# Mutating an antibody Fv against YtxJ

The target was the bacillithiol system redox-active protein YtxJ from Bacillales, or possibly one domain of it: MEAVNQLSTVEEWNAVHKLSEQKPVFVFKHSTRCPVSADAYDQYMSYLNKEPNAGVEYCLVLVVESRPVSNAIAETLSVKHESPQAILIKNGEAVWHTSHWRITKESLKENVK

The starting binder was an antibody Fv: VH: QVQLQQSGPGLVKPSGTLSLTCAVSGASITPGQLLSWVRQSPGRGLEWIGGITYRGNTYYSPSLKSRVTMSVDQPKNQFSLHLTSVTAADTAVYYCARYGYSSDYWGQGTLVTVSS VL: DIQLTQSPSSLSVSVGDRVTITCRASQALGNYPAWYQQKPGKAPKLLLYAIDKLASGVPSRFSGSGSGTDFTLTISSLQPEDFATYYCQHDSAPIFFGGGTKVEIK

A model of the two together, with the target as the first chain:
Amino acid sequence: MEAVNQLSTVEEWNAVHKLSEQKPVFVFKHSTRCPVSADAYDQYMSYLNKEPNAGVEYCLVLVVESRPVSNAIAETLSVKHESPQAILIKNGEAVWHTSHWRITKESLKENVK
Amino acid sequence: QVQLQQSGPGLVKPSGTLSLTCAVSGASITPGQLLSWVRQSPGRGLEWIGGITYRGNTYYSPSLKSRVTMSVDQPKNQFSLHLTSVTAADTAVYYCARYGYSSDYWGQGTLVTVSS
Amino acid sequence: DIQLTQSPSSLSVSVGDRVTITCRASQALGNYPAWYQQKPGKAPKLLLYAIDKLASGVPSRFSGSGSGTDFTLTISSLQPEDFATYYCQHDSAPIFFGGGTKVEIK
């Protein structure tokens, strides 16, 4: 299983945002209080367990527990907050994102490169 | 092969409830799918009514939200639509569909007439 | 709500013609548009997803392009079986369809 970098502080977010200038950064926004998010989380974990892209930095944000981080991501990337939400970042910009039932092993495999 | 088979009455009285069921064969209803209803009236385009996930989470068209209810029956591999307080404006061909990432499957369509 | 405007609303064309259909969204979304084909009396059929990816079994004469709010479907050389109505769909929550473009024989 690919390791997941959980972002709990805005400082940690800023570090991976800058890292996106060197390698793709993928962020999954998860709500532990939402059944829709649980489905997407299971898809993300299954993807990471089977065929992740080794060149990508994989991150997780718990949007209720780390609200400031969730807000900072939306503001910095100019991407409307959704939960669950998947965002691929290259050179400081969101190059792909999706949410809800669209977060699947198949969509992650095709887009997270 | 995945197939969607629709059932339900094709005639509904005004003020009544339109009720349709879609049975999925060839595959189970699973996470990552949206089980949807779409309608099309003569001379109009496609109108998405709403969708429901495997776990029962619903998404409804804002224009129909107050009158629509959907359900999923995982053991029977079926999902259903109920549209209340119907009028002649609800006369349409109703399709069920299963949306995935790169593929979709559609039912055969059911003409539902609301007699007025 | 997101509005999808297709143009033209209809086309009168001949076999072999290059056909271009456009779809404009009222706002930009990060979700990918899809394109559907529908023949009379039949359910819609997925042609393209994620802007430019062909659904299984769809001939290569169909292609898609676009970004932001503007997307196109192109049929490079129209075949007799391609006379149909074409819909764009923006893959959002909720889902929206364009008004359709009817492609008719000239």
């Amino acid at each position: 299983m690919e390791a997941v970098n959980q972002l709990s502080t805005v400082e940690e977010w800023n570090a991976v945002h800058k890292l996106s200038e060197q390698k793709p950064v993928f962020v999954f926004k998860h709500s532990t209080r939402c059944p829709v998010s649980a489905d997407a989380y299971d898809q993300y974990m299954s993807y990471l367990n089977k065929e992740p892209n080794a060149g990508v930095e994989y991150c997780l944000v718990l949007v209720v527990e780390s609200r400031p981080v969730s807000n900072a991501i939306a503001e910095t990337l100019s991407v409307k907050h959704e939960s669950p939400q998947a965002i691929l970042i290259k050179n400081g910009e969101a190059v792909w994102h999706t949410s809800h039932w669209r977060i699947t092993k198949e969509s992650l495999k095709e887009n997270v490169k | 092969q995945v197939q969607l088979q629709q059932s339900g009455p094709g005639l509904v009285k005004p003020s009544g409830t339109l009720s349709l069921t879609c049975a999925v064969s060839g595959a189970s209803i699973t996470p990552g799918q949206l089980l949807s209803w779409v309608r099309q009236s003569p001379g109009r385009g496609l109108e998405w009514i709403g969708g429901i996930t495997y776990r029962g989470n619903t998404y409804y068209s804002p224009s129909l939200k107050s009158r629509v209810t959907m359900s999923v029956d995982q053991p029977k591999n079926q999902f259903s639509l109920h549209l209340t307080s119907v009028t002649a404006a609800d006369t349409a061909v109703y399709y069920c569909a299963r949306y995935g990432y790169s593929s979709d499957y559609w039912g055969q369509g059911t003409l539902v007439t609301v007699s007025s | 709500d997101i509005q999808l405007t297709q143009s033209p609303s209809s086309l009168s064309v001949s076999v072999g013609d290059r056909v271009t259909i456009t779809c404009r969204a009222s706002q930009a979304l990060g979700n990918y548009p899809a394109w559907y084909q529908q023949k009379p009396g039949k359910a819609p059929k997925l042609l393209l997803y994620a802007i430019d990816k062909l659904a299984s079994g769809v001939p290569s004469r169909f292609s898609g392009s676009g970004s932001g709010t503007d997307f196109t479907l192109t049929i490079s050389s129209l075949q007799p079986e391609d006379f149909a109505t074409y819909y764009c769909q923006h893959d959002s929550a909720p889902i929206f369809f364009g008004g359709g473009t009817k492609v008719e024989i000239k």

Residues are numbered sequentially along each chain, with H: marking the heavy chain, L: the light chain and no prefix the target. All structures and changes in binding described here were computed, and none was measured in the laboratory.

The starting Fv covered a target loop and the helices on either side of it. In the loop, W101 lay against H:L34, H:Y59, L:A93 and L:I95, while H100 was hydrogen bonded to H:Y59 and R102 formed a salt bridge with L:D91. On one side, H:N57 touched V36 and H:R55 paired with D39 and D42. On the other, H:Y101 rested on S107 and E110 and hydrogen bonded to N111.

A script chose the mutations. Each mutant was built on, and compared with, the best design so far, called the template.

## H:L34Y/L:Y49L

The H:L34Y/L:Y49L mutant ranked lower than the starting design. H:L34 in CDR-H1 had lain against W101, whereas the framework residue L:Y49 had only grazed E110. The mutant could not be placed reliably on the target. Tyrosine may have been too bulky beside W101, but the two mutations could not be separated.

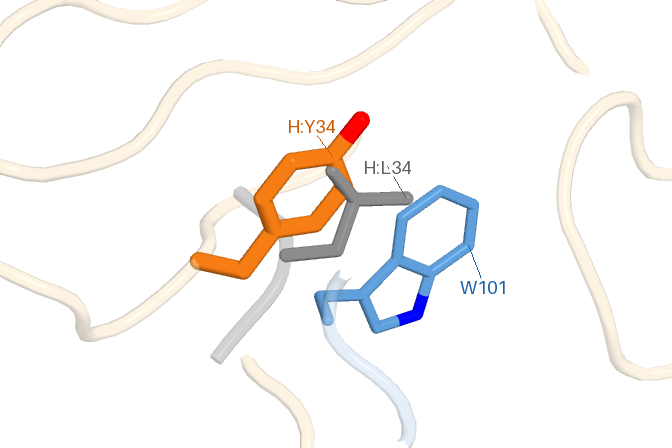
H:L34Y near W101, with the mutant laid onto the template's pose, the old side chain gray, the new one orange and the target blue. In every panel, a dashed line is a polar contact in that particular model; the discussion ignores those that don't recur across predictions.

## H:G100S/L:P94G

With H:G100S/L:P94G, computed binding went up, and this mutant became the template. Neither original residue had touched the target consistently. The new serine in CDR-H3 brushed W101 and R102, while the glycine in CDR-L3 still made no steady contact.

Elsewhere, H:T53 and H:N57 gained hydrogen bonds to D39, and H:N57 also bonded to the P35 backbone. H:Y59 lost its bond to H100, and L:A93 left W101. Because glycine and proline strongly influence backbone shape, the benefit may have come from the loops settling differently.

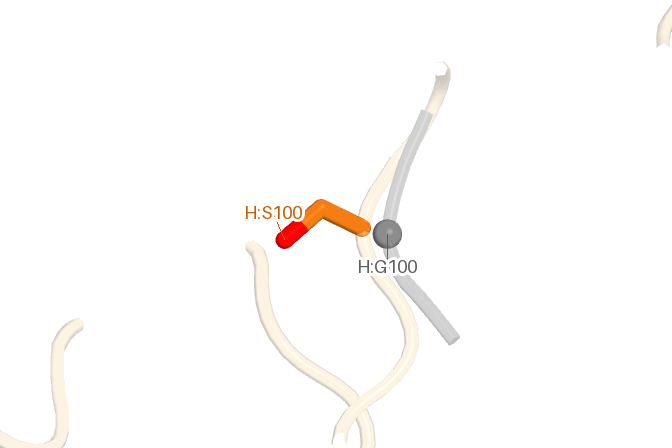
H:G100S, with no target residue close enough to be drawn.

## L:N31F/L:S92K

L:N31F/L:S92K was predicted to bind far worse. L:N31 in CDR-L1 had hydrogen bonded to T98 and S99, which a phenylalanine side chain cannot do. L:S92 in CDR-L3 had sat at the edge of S99, H100 and W101, where a long, positive lysine might crowd the loop or be repelled by nearby R102. No dependable pose emerged to distinguish these possibilities.

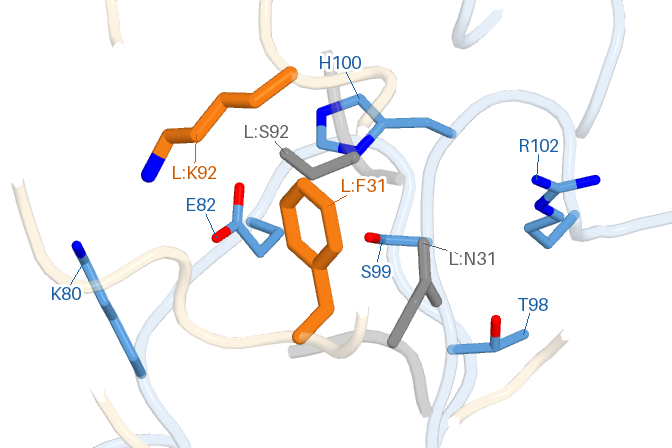
L:N31F/L:S92K with target residues K80, E82, T98, S99, H100 and R102.

## H:S100R/L:N31Y

H:S100R/L:N31Y came out behind in the prediction. The arginine formed a salt bridge with E106, but H:Y101 and H:S102 lost their own contacts with that glutamate. The tyrosine gave up the asparagine's bonds to T98 and S99, instead bonding to E82 and leaning on T98, while L:Y32 reached W96. The new interactions apparently did not repay those they displaced.

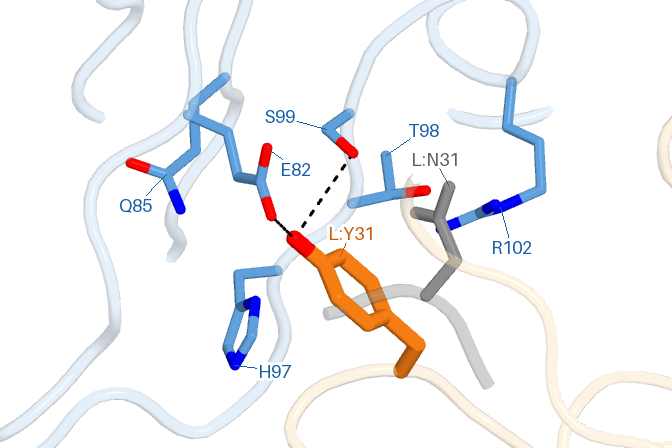
L:N31Y with target residues E82, Q85, H97, T98, S99 and R102.

## H:Y99D/L:N31F/L:P33I

The triple mutant H:Y99D/L:N31F/L:P33I ranked higher and replaced the template. In CDR-H3, a tyrosine lying against W101 became an aspartate paired with R102. L:F31 exchanged the hydrogen bonds at T98 and S99 for packing along V95, W96 and H97, a strand offering a plausible surface for an aromatic ring. Position L:33 made no steady contact before or after.

No single mutation could be credited. The result did show that phenylalanine could be accommodated at L:31, which shifted suspicion for the earlier loss toward L:S92K.

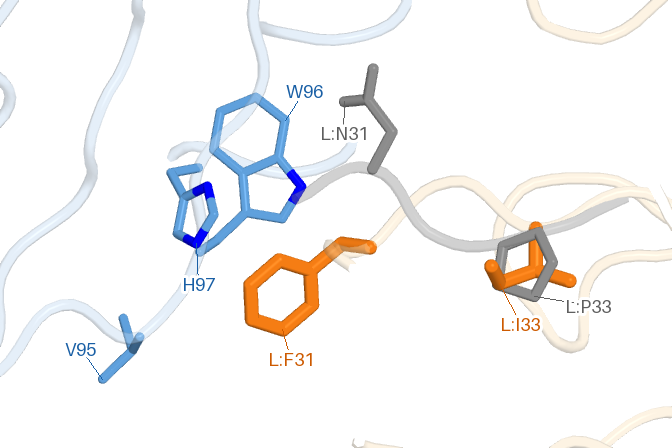
L:N31F/L:P33I beside V95, W96 and H97, with the old binder laid onto the new pose.

## H:N57T/L:S92K

Computed binding fell sharply with H:N57T/L:S92K. H:N57 in CDR-H2 had nestled against P35 and V36, hydrogen bonding to the P35 backbone and to D39. The shorter threonine might not reach those partners, and lysine again replaced the small serine beside the W101 loop. The mutant's position was too uncertain to reveal new contacts.

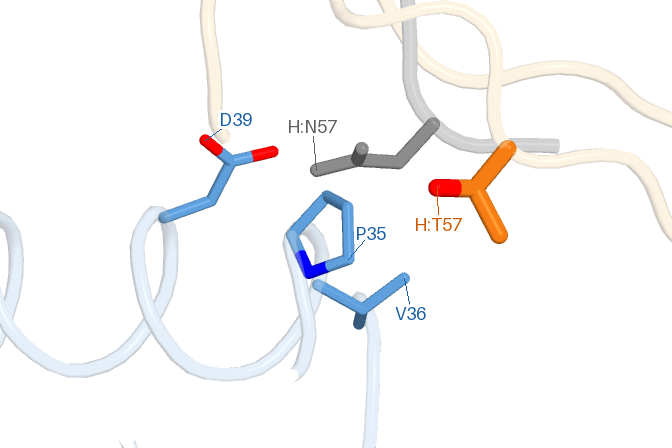
H:N57T with target residues P35, V36 and D39.

## H:L34I/L:I95D

H:L34I/L:I95D was expected to reduce affinity greatly. Both original side chains had supplied nonpolar surface to W101, and without them no convincing complex was modelled. A charged aspartate at L:95 in CDR-L3 seemed a poor partner for the indole ring, although the different branching of isoleucine at H:34 could also have disturbed the fit.

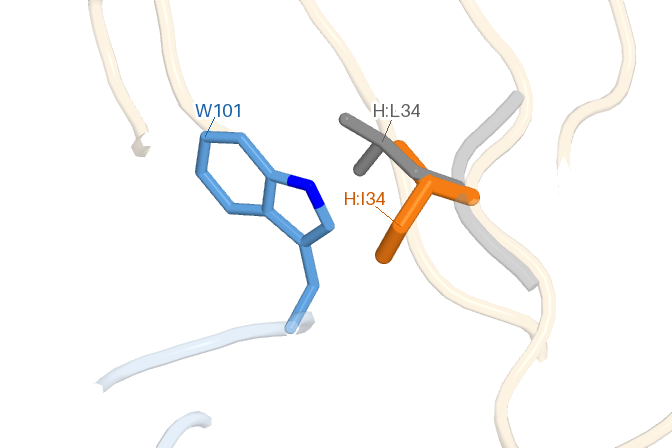
H:L34I near W101, with the mutant laid onto the template's pose.

## H:Y101H/L:F31Y

The H:Y101H/L:F31Y mutant was predicted to bind worse. Histidine kept the tyrosine's contacts with E106, S107 and E110, including the hydrogen bond to E110, but lost the bond to N111. L:Y31 preserved the strand packing and added a bond to the V95 backbone. The shorter reach of histidine along the helix was thus the likelier cause.

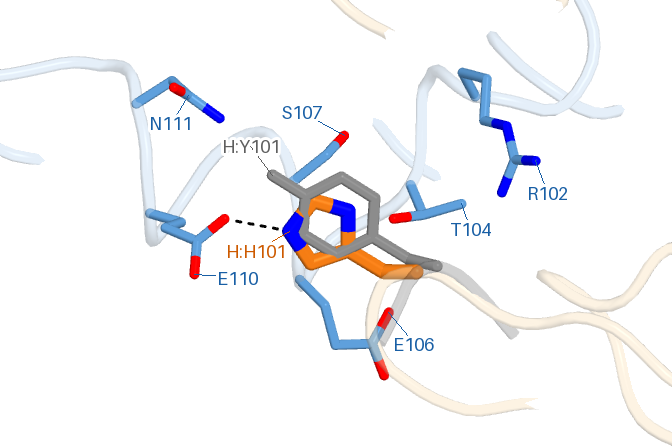
H:Y101H with target residues R102, T104, E106, S107, E110 and N111.

## H:N57T/L:G30L/L:S92K

H:N57T/L:G30L/L:S92K ranked lower than the template. H:T57 retained only the contact with V36, and L:K92 found no steady partner where serine had skimmed the loop. L:L30 in CDR-L1 settled against H97, which glycine had scarcely reached. L:Y49 gained contact with E110, but L:D91 lost both its packing and its hydrogen bond with W101.

The predicted loss was milder than for H:N57T/L:S92K on the same template, so the added leucine appeared to compensate in part.

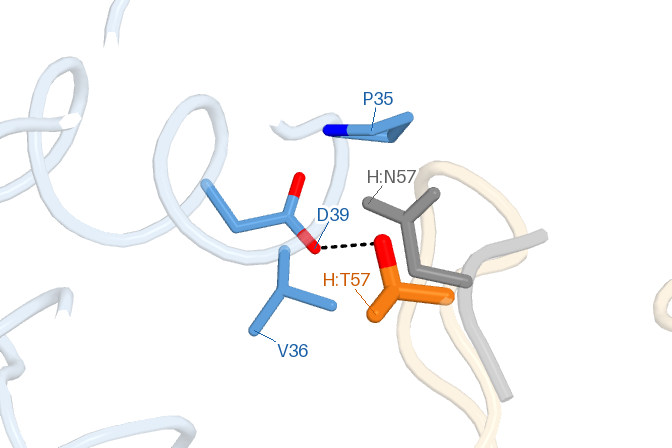
H:N57T alongside P35, V36 and D39 of the target.

## H:T53A/H:Y59N

H:T53A/H:Y59N came out far behind in the prediction. Both mutations lay in CDR-H2. Alanine removed the hydroxyl that had bonded to D39, and asparagine removed a ring spanning V36, H100 and W101. No reliable binding arrangement was found, perhaps because the helix and the loop lost support together.

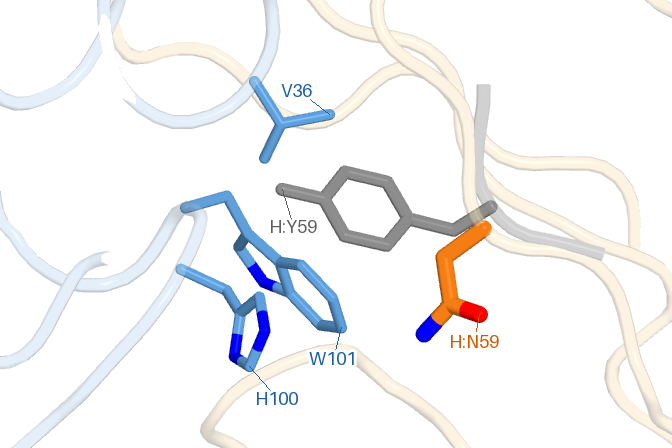
H:Y59N near V36, H100 and W101, with the mutant laid onto the template's pose.

## H:D99I/L:F31Y

H:D99I/L:F31Y left computed binding about the same, and the template was kept. Isoleucine traded the R102 salt bridge for nonpolar contact with W101, while L:Y31 again lay along the strand and bonded to the V95 backbone. The L:S92 backbone gained a hydrogen bond to W101, but L:D91 lost its own, and H:Y101 lost its bond and L:K53 its contact with E110.

In this combination the salt bridge from H:99 was dispensable. Position H:99 seemed able to serve either W101 or R102.

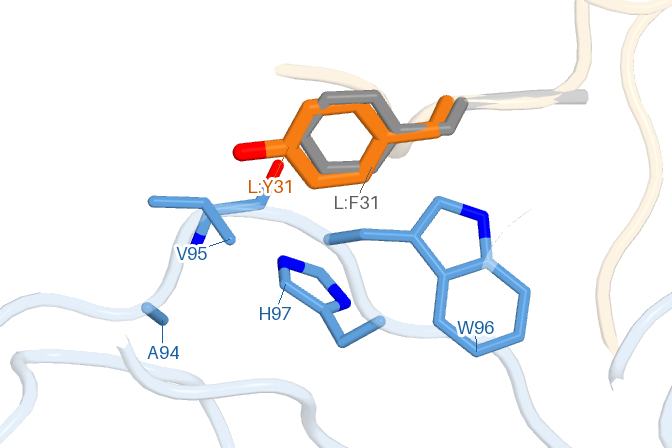
L:F31Y with target residues A94, V95, W96 and H97.

## H:I29F/H:N57T

H:I29F/H:N57T was expected to enhance affinity and became the template. Position H:29 in CDR-H1 made no steady target contact with either side chain. H:T57 kept V36 but gave up the asparagine's contacts with P35 and D39.

The neighboring residues adjusted. H:Y54 moved against D39 and took over hydrogen bonding from H:T53, H:Y59 left V36 and regained its bond to H100, and H:R55 released D42. Phenylalanine may have reshaped the loops from within, though contacts alone did not explain the gain. Threonine was evidently acceptable here, again casting doubt on its earlier companion, L:S92K.

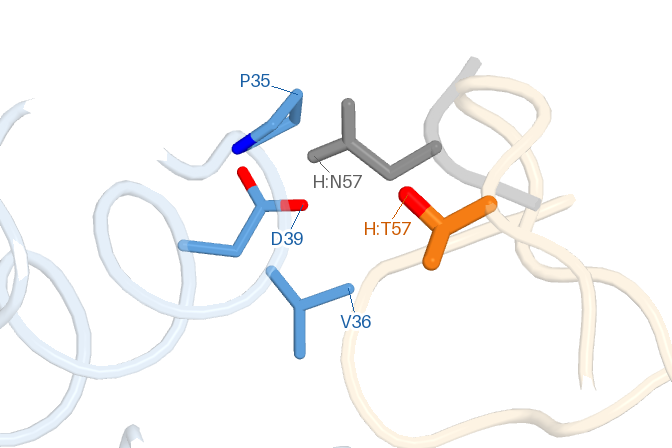
H:N57T and the target residues P35, V36 and D39.

## L:G30L/L:S92K

Computed binding went down with L:G30L/L:S92K. Leucine again lay against H97, and lysine again lost the serine's light contacts with the target. L:Y32 shifted from R102 to H97, L:F31 lost H97, and L:D91 no longer rested against W101. The light chain seemed to have gained contact at H97 at the expense of the central loop.

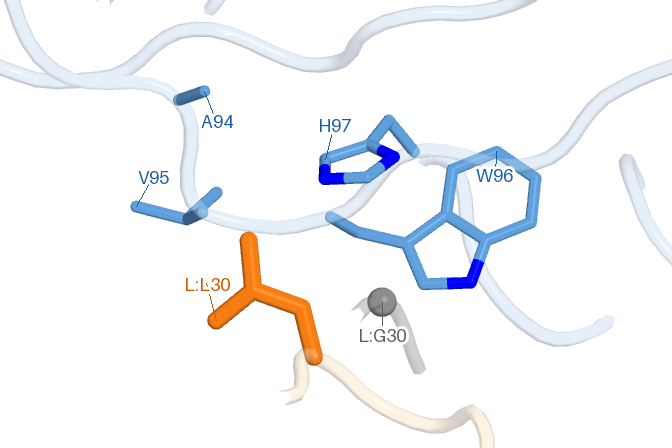
L:G30L with target residues A94, V95, W96 and H97.

## H:S102A/L:I33F

H:S102A/L:I33F was predicted to bind much worse. H:S102 in CDR-H3 had hydrogen bonded to E106, which alanine only grazed. Neither residue at L:33 touched the target steadily. The missing hydroxyl was the visible loss, but the bulkier phenylalanine might also have distorted the binder's own packing.

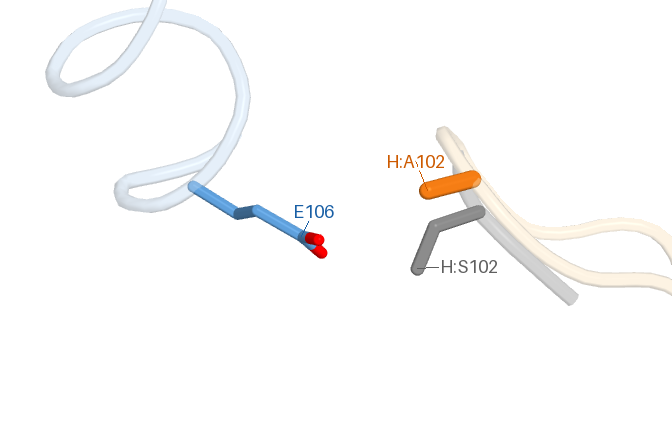
H:S102A beside target residue E106.

## H:Y59G/L:F31L

H:Y59G/L:F31L ranked lower. Glycine lost the tyrosine's packing and hydrogen bond at H100 and kept only marginal contact with W101. Leucine covered just W96 of the strand, although its backbone bonded to that of H97. H:T53 picked up D39 and W101, and H:R55 regained D42, while H:Y54 and H:R55 lost packing on D39. These adjustments apparently could not make up for removing both aromatic rings.

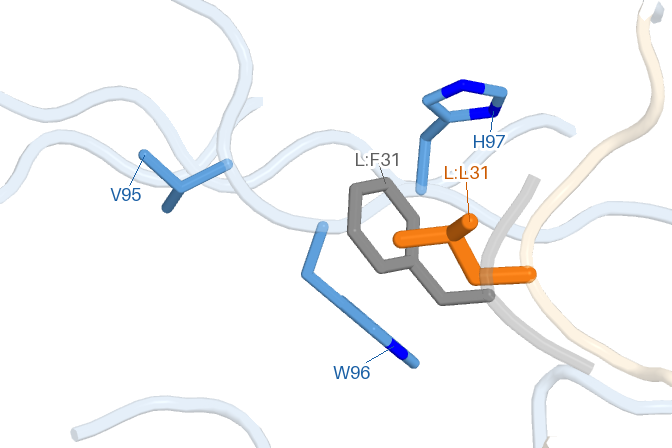
L:F31L with target residues V95, W96 and H97.

## The final design

The best design carried H:I29F/H:N57T/H:Y99D/H:G100S/L:N31F/L:P33I/L:P94G. It ranked far higher than the start, and its interface was predicted with confidence.

Its sequences were: VH: QVQLQQSGPGLVKPSGTLSLTCAVSGASFTPGQLLSWVRQSPGRGLEWIGGITYRGTTYYSPSLKSRVTMSVDQPKNQFSLHLTSVTAADTAVYYCARDSYSSDYWGQGTLVTVSS VL: DIQLTQSPSSLSVSVGDRVTITCRASQALGFYIAWYQQKPGKAPKLLLYAIDKLASGVPSRFSGSGSGTDFTLTISSLQPEDFATYYCQHDSAGIFFGGGTKVEIK

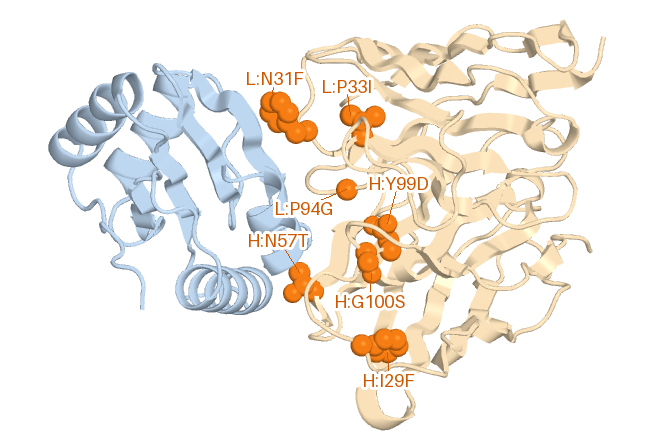
The whole final complex, with the target pale blue, the binder pale orange and side chains differing from the start as orange spheres.

## What YtxJ wants from a binder

Because mutations were always combined, preferences at single positions remain inferences. At the center, the predictions favored surrounding W101 with the nonpolar side chains of H:L34, H:Y59 and L:I95, with H:Y59 also bonding to H100. Neighboring R102 was met by the acidic L:D91 and H:D99, although isoleucine was tolerated at H:99.

Around this loop, they favored an aromatic ring at L:31 along V95 to H97, tyrosine at H:101 reaching E110 and N111, and a serine hydroxyl at H:102 for E106. D39 was served by a hydrogen bond from H:Y54 and a salt bridge from H:R55, with H:T57 against V36. Positions with little or no direct contact (H:29, H:100, L:33 and L:94) also changed in the improved designs and may have helped shape the loops.

The predictions argued against lysine at L:92, which appeared only in mutants that ranked lower. They also disfavored combinations that put a charge at L:95, replaced H:L34, shrank H:Y59 or H:Y101, removed the H:S102 hydroxyl or placed arginine at H:100. New contacts at the rim generally brought no predicted gain when established ones were lost in exchange.